Designing a nanobody against a Pseudomonadota virulence factor domain-containing protein

This site poses a problem of mixed chemistry. Its helices, strands and a connecting loop set methionines and aromatic rings among acidic and basic side chains, so a binder must cover greasy surface without stranding the charges beside it.

Target sequence: MEKVIVCWRDVPAQVIIKHRRKRATVELSERFQKAIDKAAMRAGKADSDAYMEDWCRRSSPHAGVGSLEDIAKNVADSIESDYSDDVLSKMVADVGYRVR

Starting nanobody: QVQLQESGGGLVQAGSSLRLACAATGSISGLALVGWYRQAPGKQRGMVAIIRRSGLISYADSVKGRFTISRDNAKNTVYLQMNSLKPEDTATYYCHAMMLPGEDDDNLTRDYWGQGTQVTVSS

In silico complex, binder last:
Amino acid sequence: MEKVIVCWRDVPAQVIIKHRRKRATVELSERFQKAIDKAAMRAGKADSDAYMEDWCRRSSPHAGVGSLEDIAKNVADSIESDYSDDVLSKMVADVGYRVR
Amino acid sequence: QVQLQESGGGLVQAGSSLRLACAATGSISGLALVGWYRQAPGKQRGMVAIIRRSGLISYADSVKGRFTISRDNAKNTVYLQMNSLKPEDTATYYCHAMMLPGEDDDNLTRDYWGQGTQVTVSS
């Protein structure tokens, strides 16, 4: 099965789990979308076309057990834990990029 | 797929008000922004107002102070309150939505347009 993370630059927004012809989508909490929009304003990319240029998908093979919905929720919970408010604040200051 | 249905256009005299509504239906969980654009004959389509998923709003300079965009999330509807209308506001008004890039999206169809509603402001 496949895991797809929908991001604006490095900031995640959605988790999608695909298997065969089925999928499950989980939205990350509102703080991620707020961070994305703040980063876009800071980057000078708040205009509609400029904003959409930096949306991307990151796909990888994924192994999990249970329903697609449960797998997507578990991935989303892991992302919620990995991206503290402090991490997101730093990413906003770095205009949507995680430290490289 | 997302479908957008505009309503509220019409013919009014200068100084009047109108409220446009844009109802969104379909696969709406991934909306990144919704807004209003307008096009007068012989002119390019231009942004009027947009509201982003976070609630961040942008207006064109020509409508600031006269137009207000708002959102009702329970109804998946975005409104444009247009006050102090001028003949220069005469145009076809289009609802516009942009989607997050979902995995089975036809990745190339990330923006959706309504059919448009005519606003005509007579002097």

Residues are numbered sequentially along each chain, not by an antibody scheme. No experiment stands behind the structures or binding outcomes here; all are predictions. Each variant mutates the working design, the best nanobody so far, and is compared with it.

1. Does R53K cost us anything in binding to the target? No, predicted binding holds. In CDR2, the binder's Arg53 forms a salt bridge with target Glu27 and rests against target Gln33. Lysine gives up the Gln33 contact but keeps the bridge, suggesting that positive charge matters more here than arginine's shape. The working design is unchanged.

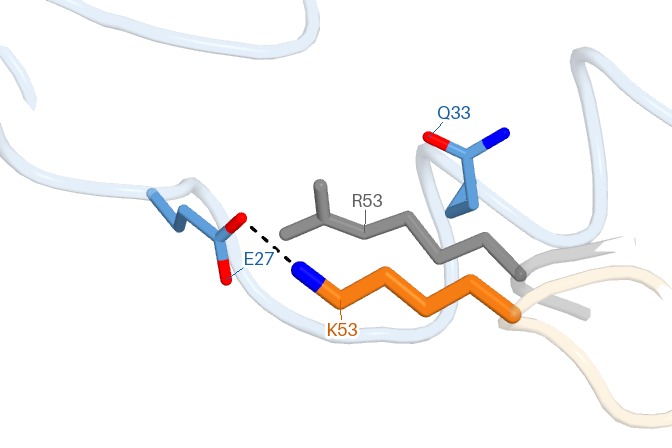
R53K beside Glu27 and Gln33, with the old side chain gray, the new one orange and target residues blue. The close-ups each come from a single predicted structure, whose polar contacts are dashed; the text follows the consensus of the predictions, so the two can differ.

2. True or false: S54D+D104K would boost affinity for the target. False; predicted affinity goes down, and the variant is dropped. The binder's Ser54 (CDR2) hydrogen-bonds to target Asp37, while its Asp104 (CDR3) pairs with target Arg23. Each mutation could bring like charges together, but the variant cannot be placed reliably on the target, so repulsion is an inference and neither mutation can be singled out.

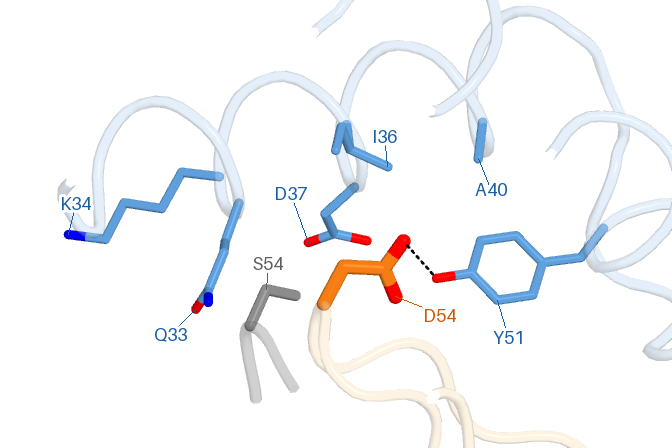
S54D among target Gln33, Lys34, Ile36, Asp37, Ala40 and Tyr51.

3. Does M98H+R110F represent an improvement in binding? No; modelled binding is neither better nor worse. In the binder's CDR3, Met98 lies against target Ser48 and Met52, and histidine retains only Met52. Position 110 makes no lasting contact as arginine or phenylalanine, so the new ring apparently finds nothing to cover. Neither mutation is kept.

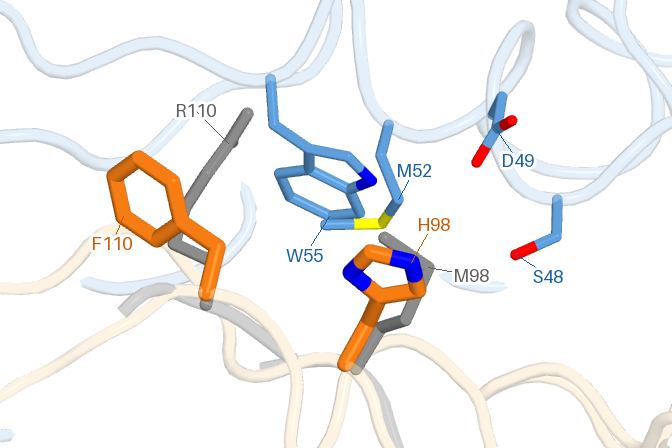
M98H+R110F near target Ser48, Asp49, Met52 and Trp55.

4. Is R53K+R110L predicted to strengthen or weaken binding? Neither; it stays about the same. The binder's Lys53 again preserves the bridge to target Glu27, and its Leu110 only grazes target Met52. Binder Tyr37 and His96 gain hydrogen bonds around target Asp47 and Ser48, while CDR2 loosens at target Asp37 and Ala46. These shifts may cancel, and the working design stands.

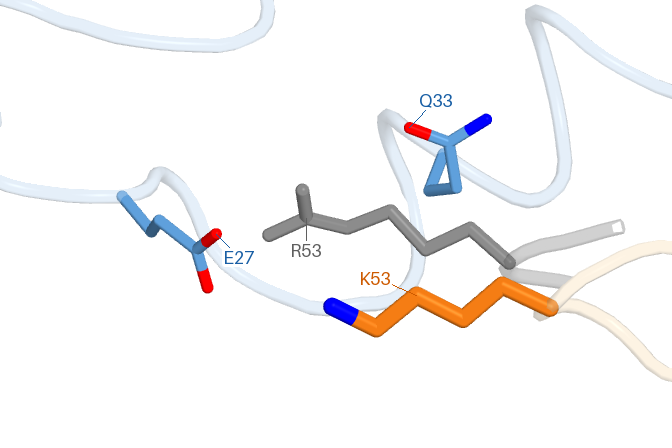
R53K with target Glu27 and Gln33.

5. I50V+R110T: keep or toss, binding-wise? Either, since computed binding is unaffected; the starting design stays. The binder's Ile50 (CDR2) brushes target Ala46 and Ser48, and the shorter valine brushes only Ala46, so there seems little to lose. Binder Thr110 finds no stable partner. Target Arg23 trades a salt bridge with binder Glu103 for one with binder Asp105.

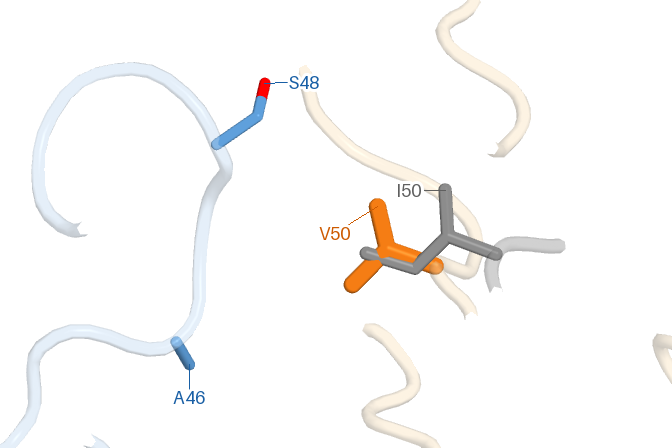
I50V next to target Ala46 and Ser48.

6. Is N107Y something I'd regret ordering? Not really; predicted binding is unchanged. The binder's Asn107 (CDR3) is only faintly in touch with target Arg57. An aromatic ring can stack against arginine, but this tyrosine settles on nothing, which may be why it adds nothing. It is not carried forward.

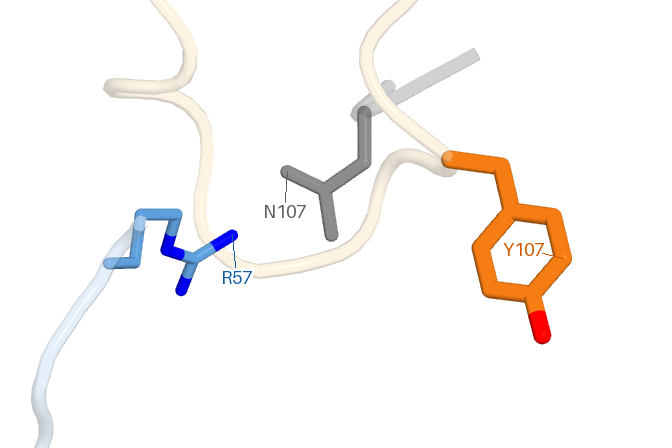
N107Y and target Arg57.

7. Does R52L cost us anything in binding? No, it is predicted to gain binding. The binder's Arg52 (CDR2) lies against target Asp37 and Ala46 and hydrogen-bonds to the Ala46 backbone. Leucine gives up Ala46, stays beside Asp37 and reaches target Met41 and Tyr51, while the backbone of binder Arg53 gains a hydrogen bond to Asp37. A compact hydrocarbon probably suits this methionine and ring better than a long, charged side chain does. R52L enters the working design.

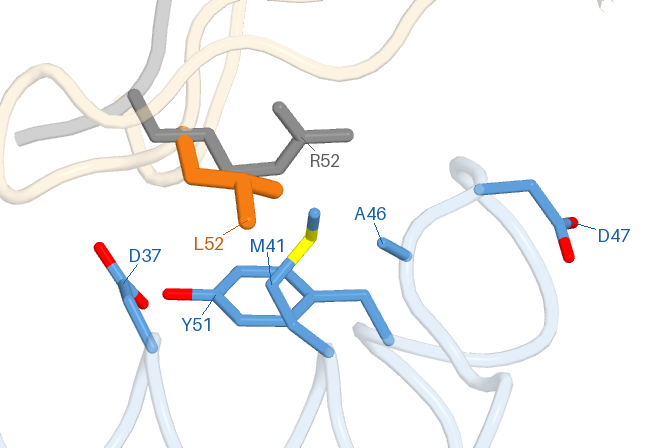
R52L among target Asp37, Met41, Ala46, Asp47 and Tyr51.

8. True or false: A32L+M98L would boost affinity. True, and the predicted rise is large. In the binder's CDR1, Ala32 touches target Met52, whereas leucine reaches target Trp55. Binder Leu98 remains on Met52 but leaves target Ser48. Framework Tyr37 of the binder also gains a hydrogen bond to target Asp47, although some CDR2 contacts with target Gln33 and Tyr51 fade. Better coverage of the greasy Met52 and Trp55 patch is a plausible cause, but the credit belongs to the pair. Both join the working design.

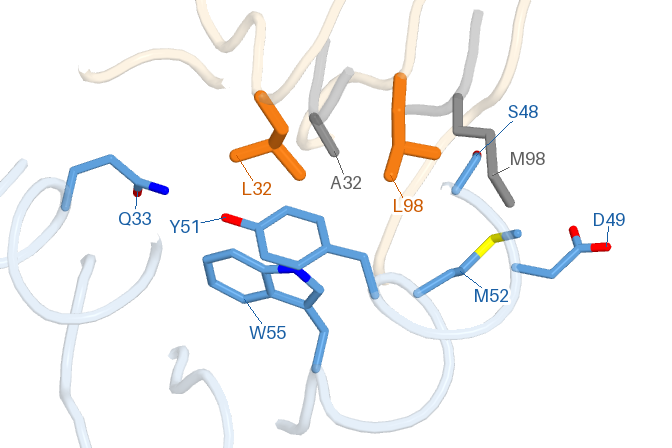
A32L+M98L with target Gln33, Ser48, Asp49, Tyr51, Met52 and Trp55.

9. Does S54G+L100Y represent an improvement? No, it is a predicted regression and is set aside. The binder's Leu100 (CDR3) sits against target Gln14 and Trp55; tyrosine keeps these, adds target Val6 and hydrogen-bonds to target Gln33. Binder Gly54, lacking serine's hydroxyl, bonds to target Lys34 and Asp37 through backbone alone, and binder Leu52 and Leu56 slip off target Met41. The CDR2 losses may outweigh the ring's gains, though this variant cannot separate them.

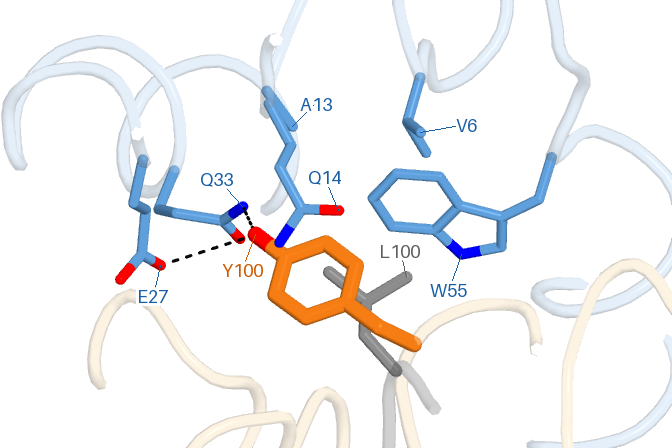
L100Y among target Val6, Ala13, Gln14, Glu27, Gln33 and Trp55.

10. Is L108W predicted to strengthen or weaken binding? Neither; it stays roughly level. The binder's Leu108 (CDR3) lies along target Cys56 and Arg57, and tryptophan spreads further over the strands to target Val6 and Trp55. Meanwhile binder Leu33 loses target Tyr51, and binder Leu56 loses target Met41. The extra bulk may win surface in one place at the expense of another. Leucine stays.

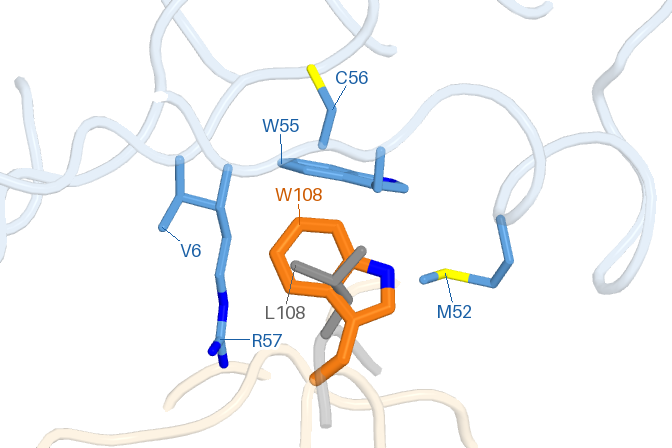
L108W against target Val6, Met52, Trp55, Cys56 and Arg57.

11. I50E: keep or toss, binding-wise? Toss; predicted binding becomes much worse. In the working design, the binder's Ile50 nestles against Ala46 in the target's loop. With glutamate, no dependable bound structure emerges, so its contacts are unknown. Valine was tolerated earlier, which suggests that charge is the trouble: a carboxylate here could be partly buried and close to target Asp47.

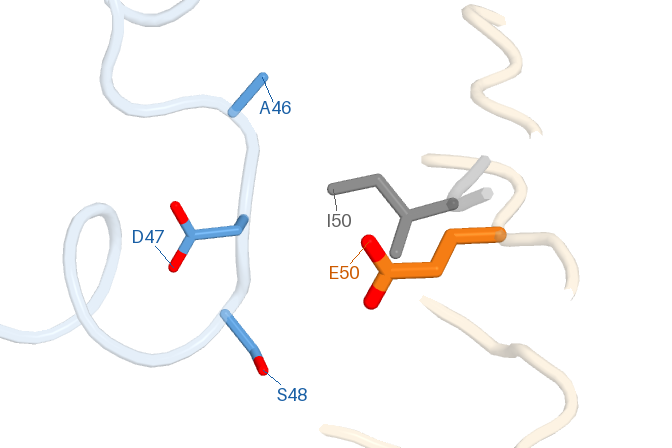
I50E beside target Ala46, Asp47 and Ser48.

12. Is I57T something I'd regret ordering? Probably; modelled binding gets worse, so isoleucine stays. Binder position 57 (CDR2) only skims target Met41 with either side chain. Further away, binder Leu33, Tyr37 and Glu103 lose contacts with target Tyr51, Asp47 and Arg23 respectively, while binder Leu98 picks up Tyr51. The local contacts do not explain the decline.

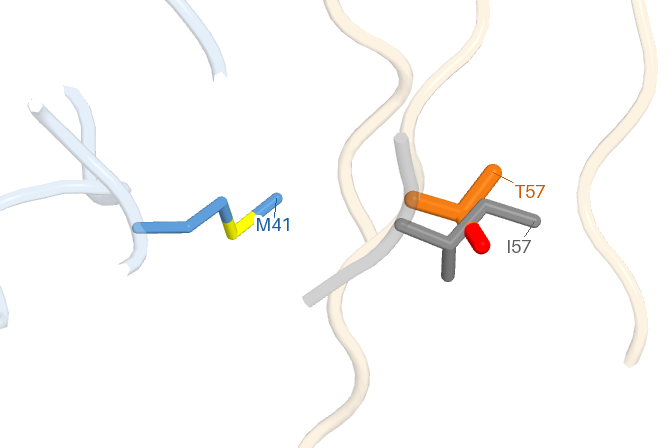
I57T near target Met41.

13. Does L52I+I57L cost us anything in binding? Yes, the predicted loss is large, and the pair is discarded. Beforehand, binder Leu52 fits against target Asp37 and Met41, with binder Ile57 at the fringe of Met41; afterwards, the binding arrangement is too uncertain to read. Both mutations exchange isomers, which points to shape. Isoleucine branches closer to the backbone than leucine and may fit position 52 poorly, but I57L could also contribute.

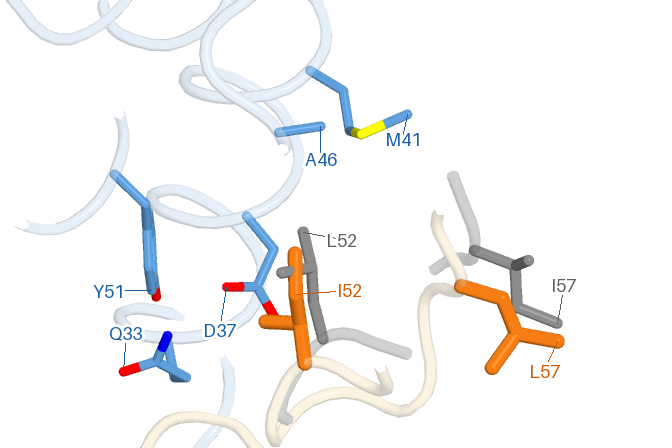
L52I+I57L with target Gln33, Asp37, Met41, Ala46 and Tyr51.

14. True or false: L100Y+T109L would boost affinity. True, computed affinity goes up. Binder Tyr100 meets target Gln14 and Trp55, as leucine did. Nearby in CDR3, binder Thr109 touches only Trp55, whereas leucine spans Trp55 and target Met52, and binder Leu98 regains target Ser48. Replacing a small polar side chain with a larger greasy one plausibly covers this patch more fully, though neither mutation is tested alone. Both enter the working design.

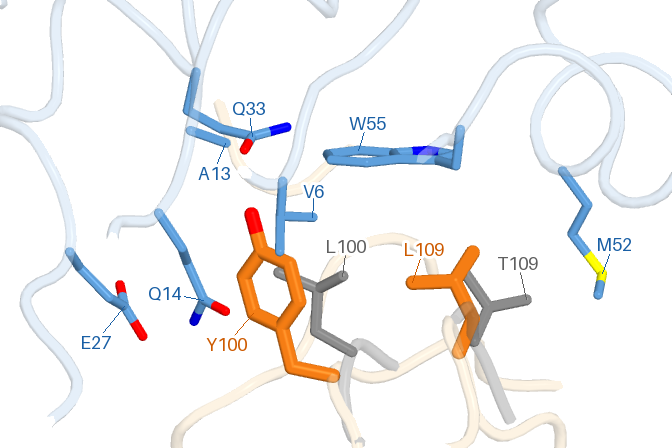
L100Y+T109L among target Val6, Ala13, Gln14, Glu27, Gln33, Met52 and Trp55.

15. Does L52I+N107Q represent an improvement? No, it is a large predicted regression, and neither mutation is kept. Binder Gln107 preserves the backbone hydrogen bond that asparagine now makes to target Arg57. Binder Ile52 keeps target Asp37 and Met41 but misses target Tyr51, which Leu52 reaches in the current working design, and binder Arg53 loses its backbone bond to Asp37. L52I is common to this variant and variant 13, making it the likelier culprit, although it is never isolated.

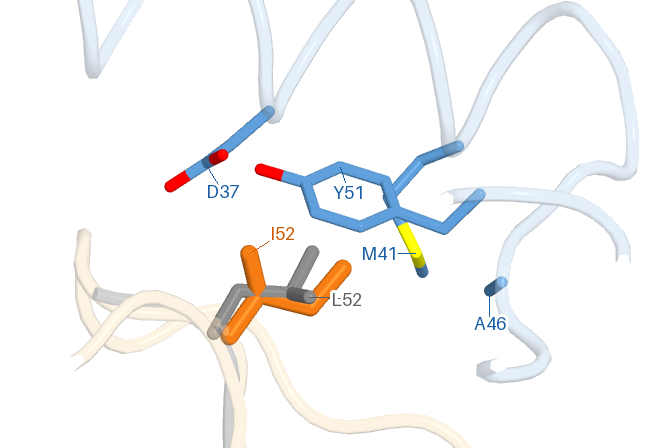
L52I with target Asp37, Met41, Ala46 and Tyr51.

16. Is S54G predicted to strengthen or weaken binding? It is predicted to weaken it. The binder's Ser54 rests against target Lys34 and Asp37 and hydrogen-bonds to Asp37 through both side chain and backbone. Glycine retains only the backbone bond. Here the mutation stands alone, so the small hydroxyl appears to earn its place, and its removal may also account for variant 9. Serine stays.

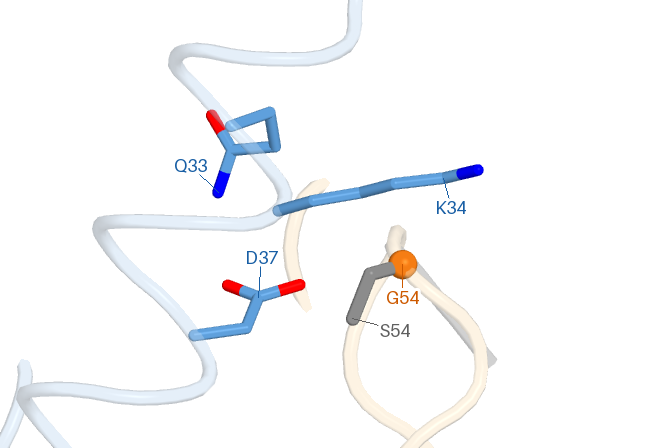
S54G beside target Gln33, Lys34 and Asp37.

The best design overall is variant 14, which carries A32L+R52L+M98L+L100Y+T109L. It is predicted to bind far better than the starting nanobody, and its interface is modelled with confidence.

Final nanobody: QVQLQESGGGLVQAGSSLRLACAATGSISGLLLVGWYRQAPGKQRGMVAIILRSGLISYADSVKGRFTISRDNAKNTVYLQMNSLKPEDTATYYCHALMYPGEDDDNLLRDYWGQGTQVTVSS

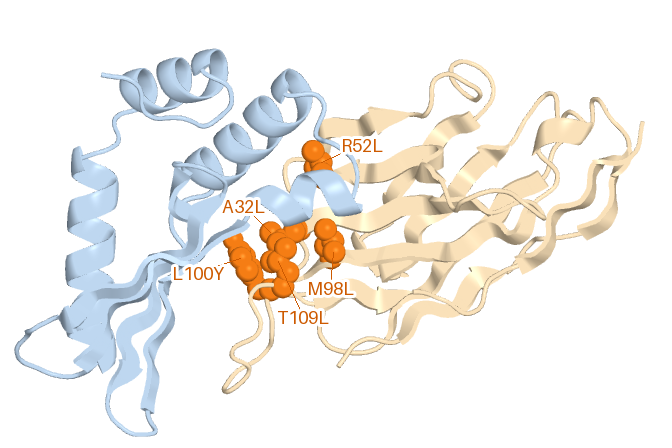
The whole final complex, with the target pale blue, the binder pale orange and side chains that differ from the start as orange spheres.

What does this target want from a binder? The predictions favor nonpolar coverage of target Met52 and Trp55, supplied by binder Leu32, Leu98, Tyr100, Leu108 and Leu109, with binder Leu33 against neighboring target Tyr51. These residues are supported as a group, since the gains came from paired mutations. The clearest individual preference is leucine at binder position 52, against target Asp37, Met41 and Tyr51.

Around this core, the predictions favor matched polar partners: serine at binder position 54 for target Asp37, and arginine or lysine at 53 for target Glu27. In the final model, binder Tyr37 and His96 hydrogen-bond to the target's Asp47 and Ser48 region, and binder Asp106 pairs with target Lys18 and Arg23, though none of these binder positions is mutated. Binder positions 50 and 57 are best left nonpolar.

The predictions argue against glutamate at binder position 50, glycine at 54, threonine at 57 and probably isoleucine at 52, and against placing like charges opposite target Asp37 and Arg23 together. Large rings at binder positions 107, 108 and 110 bring no predicted benefit in the variants tried.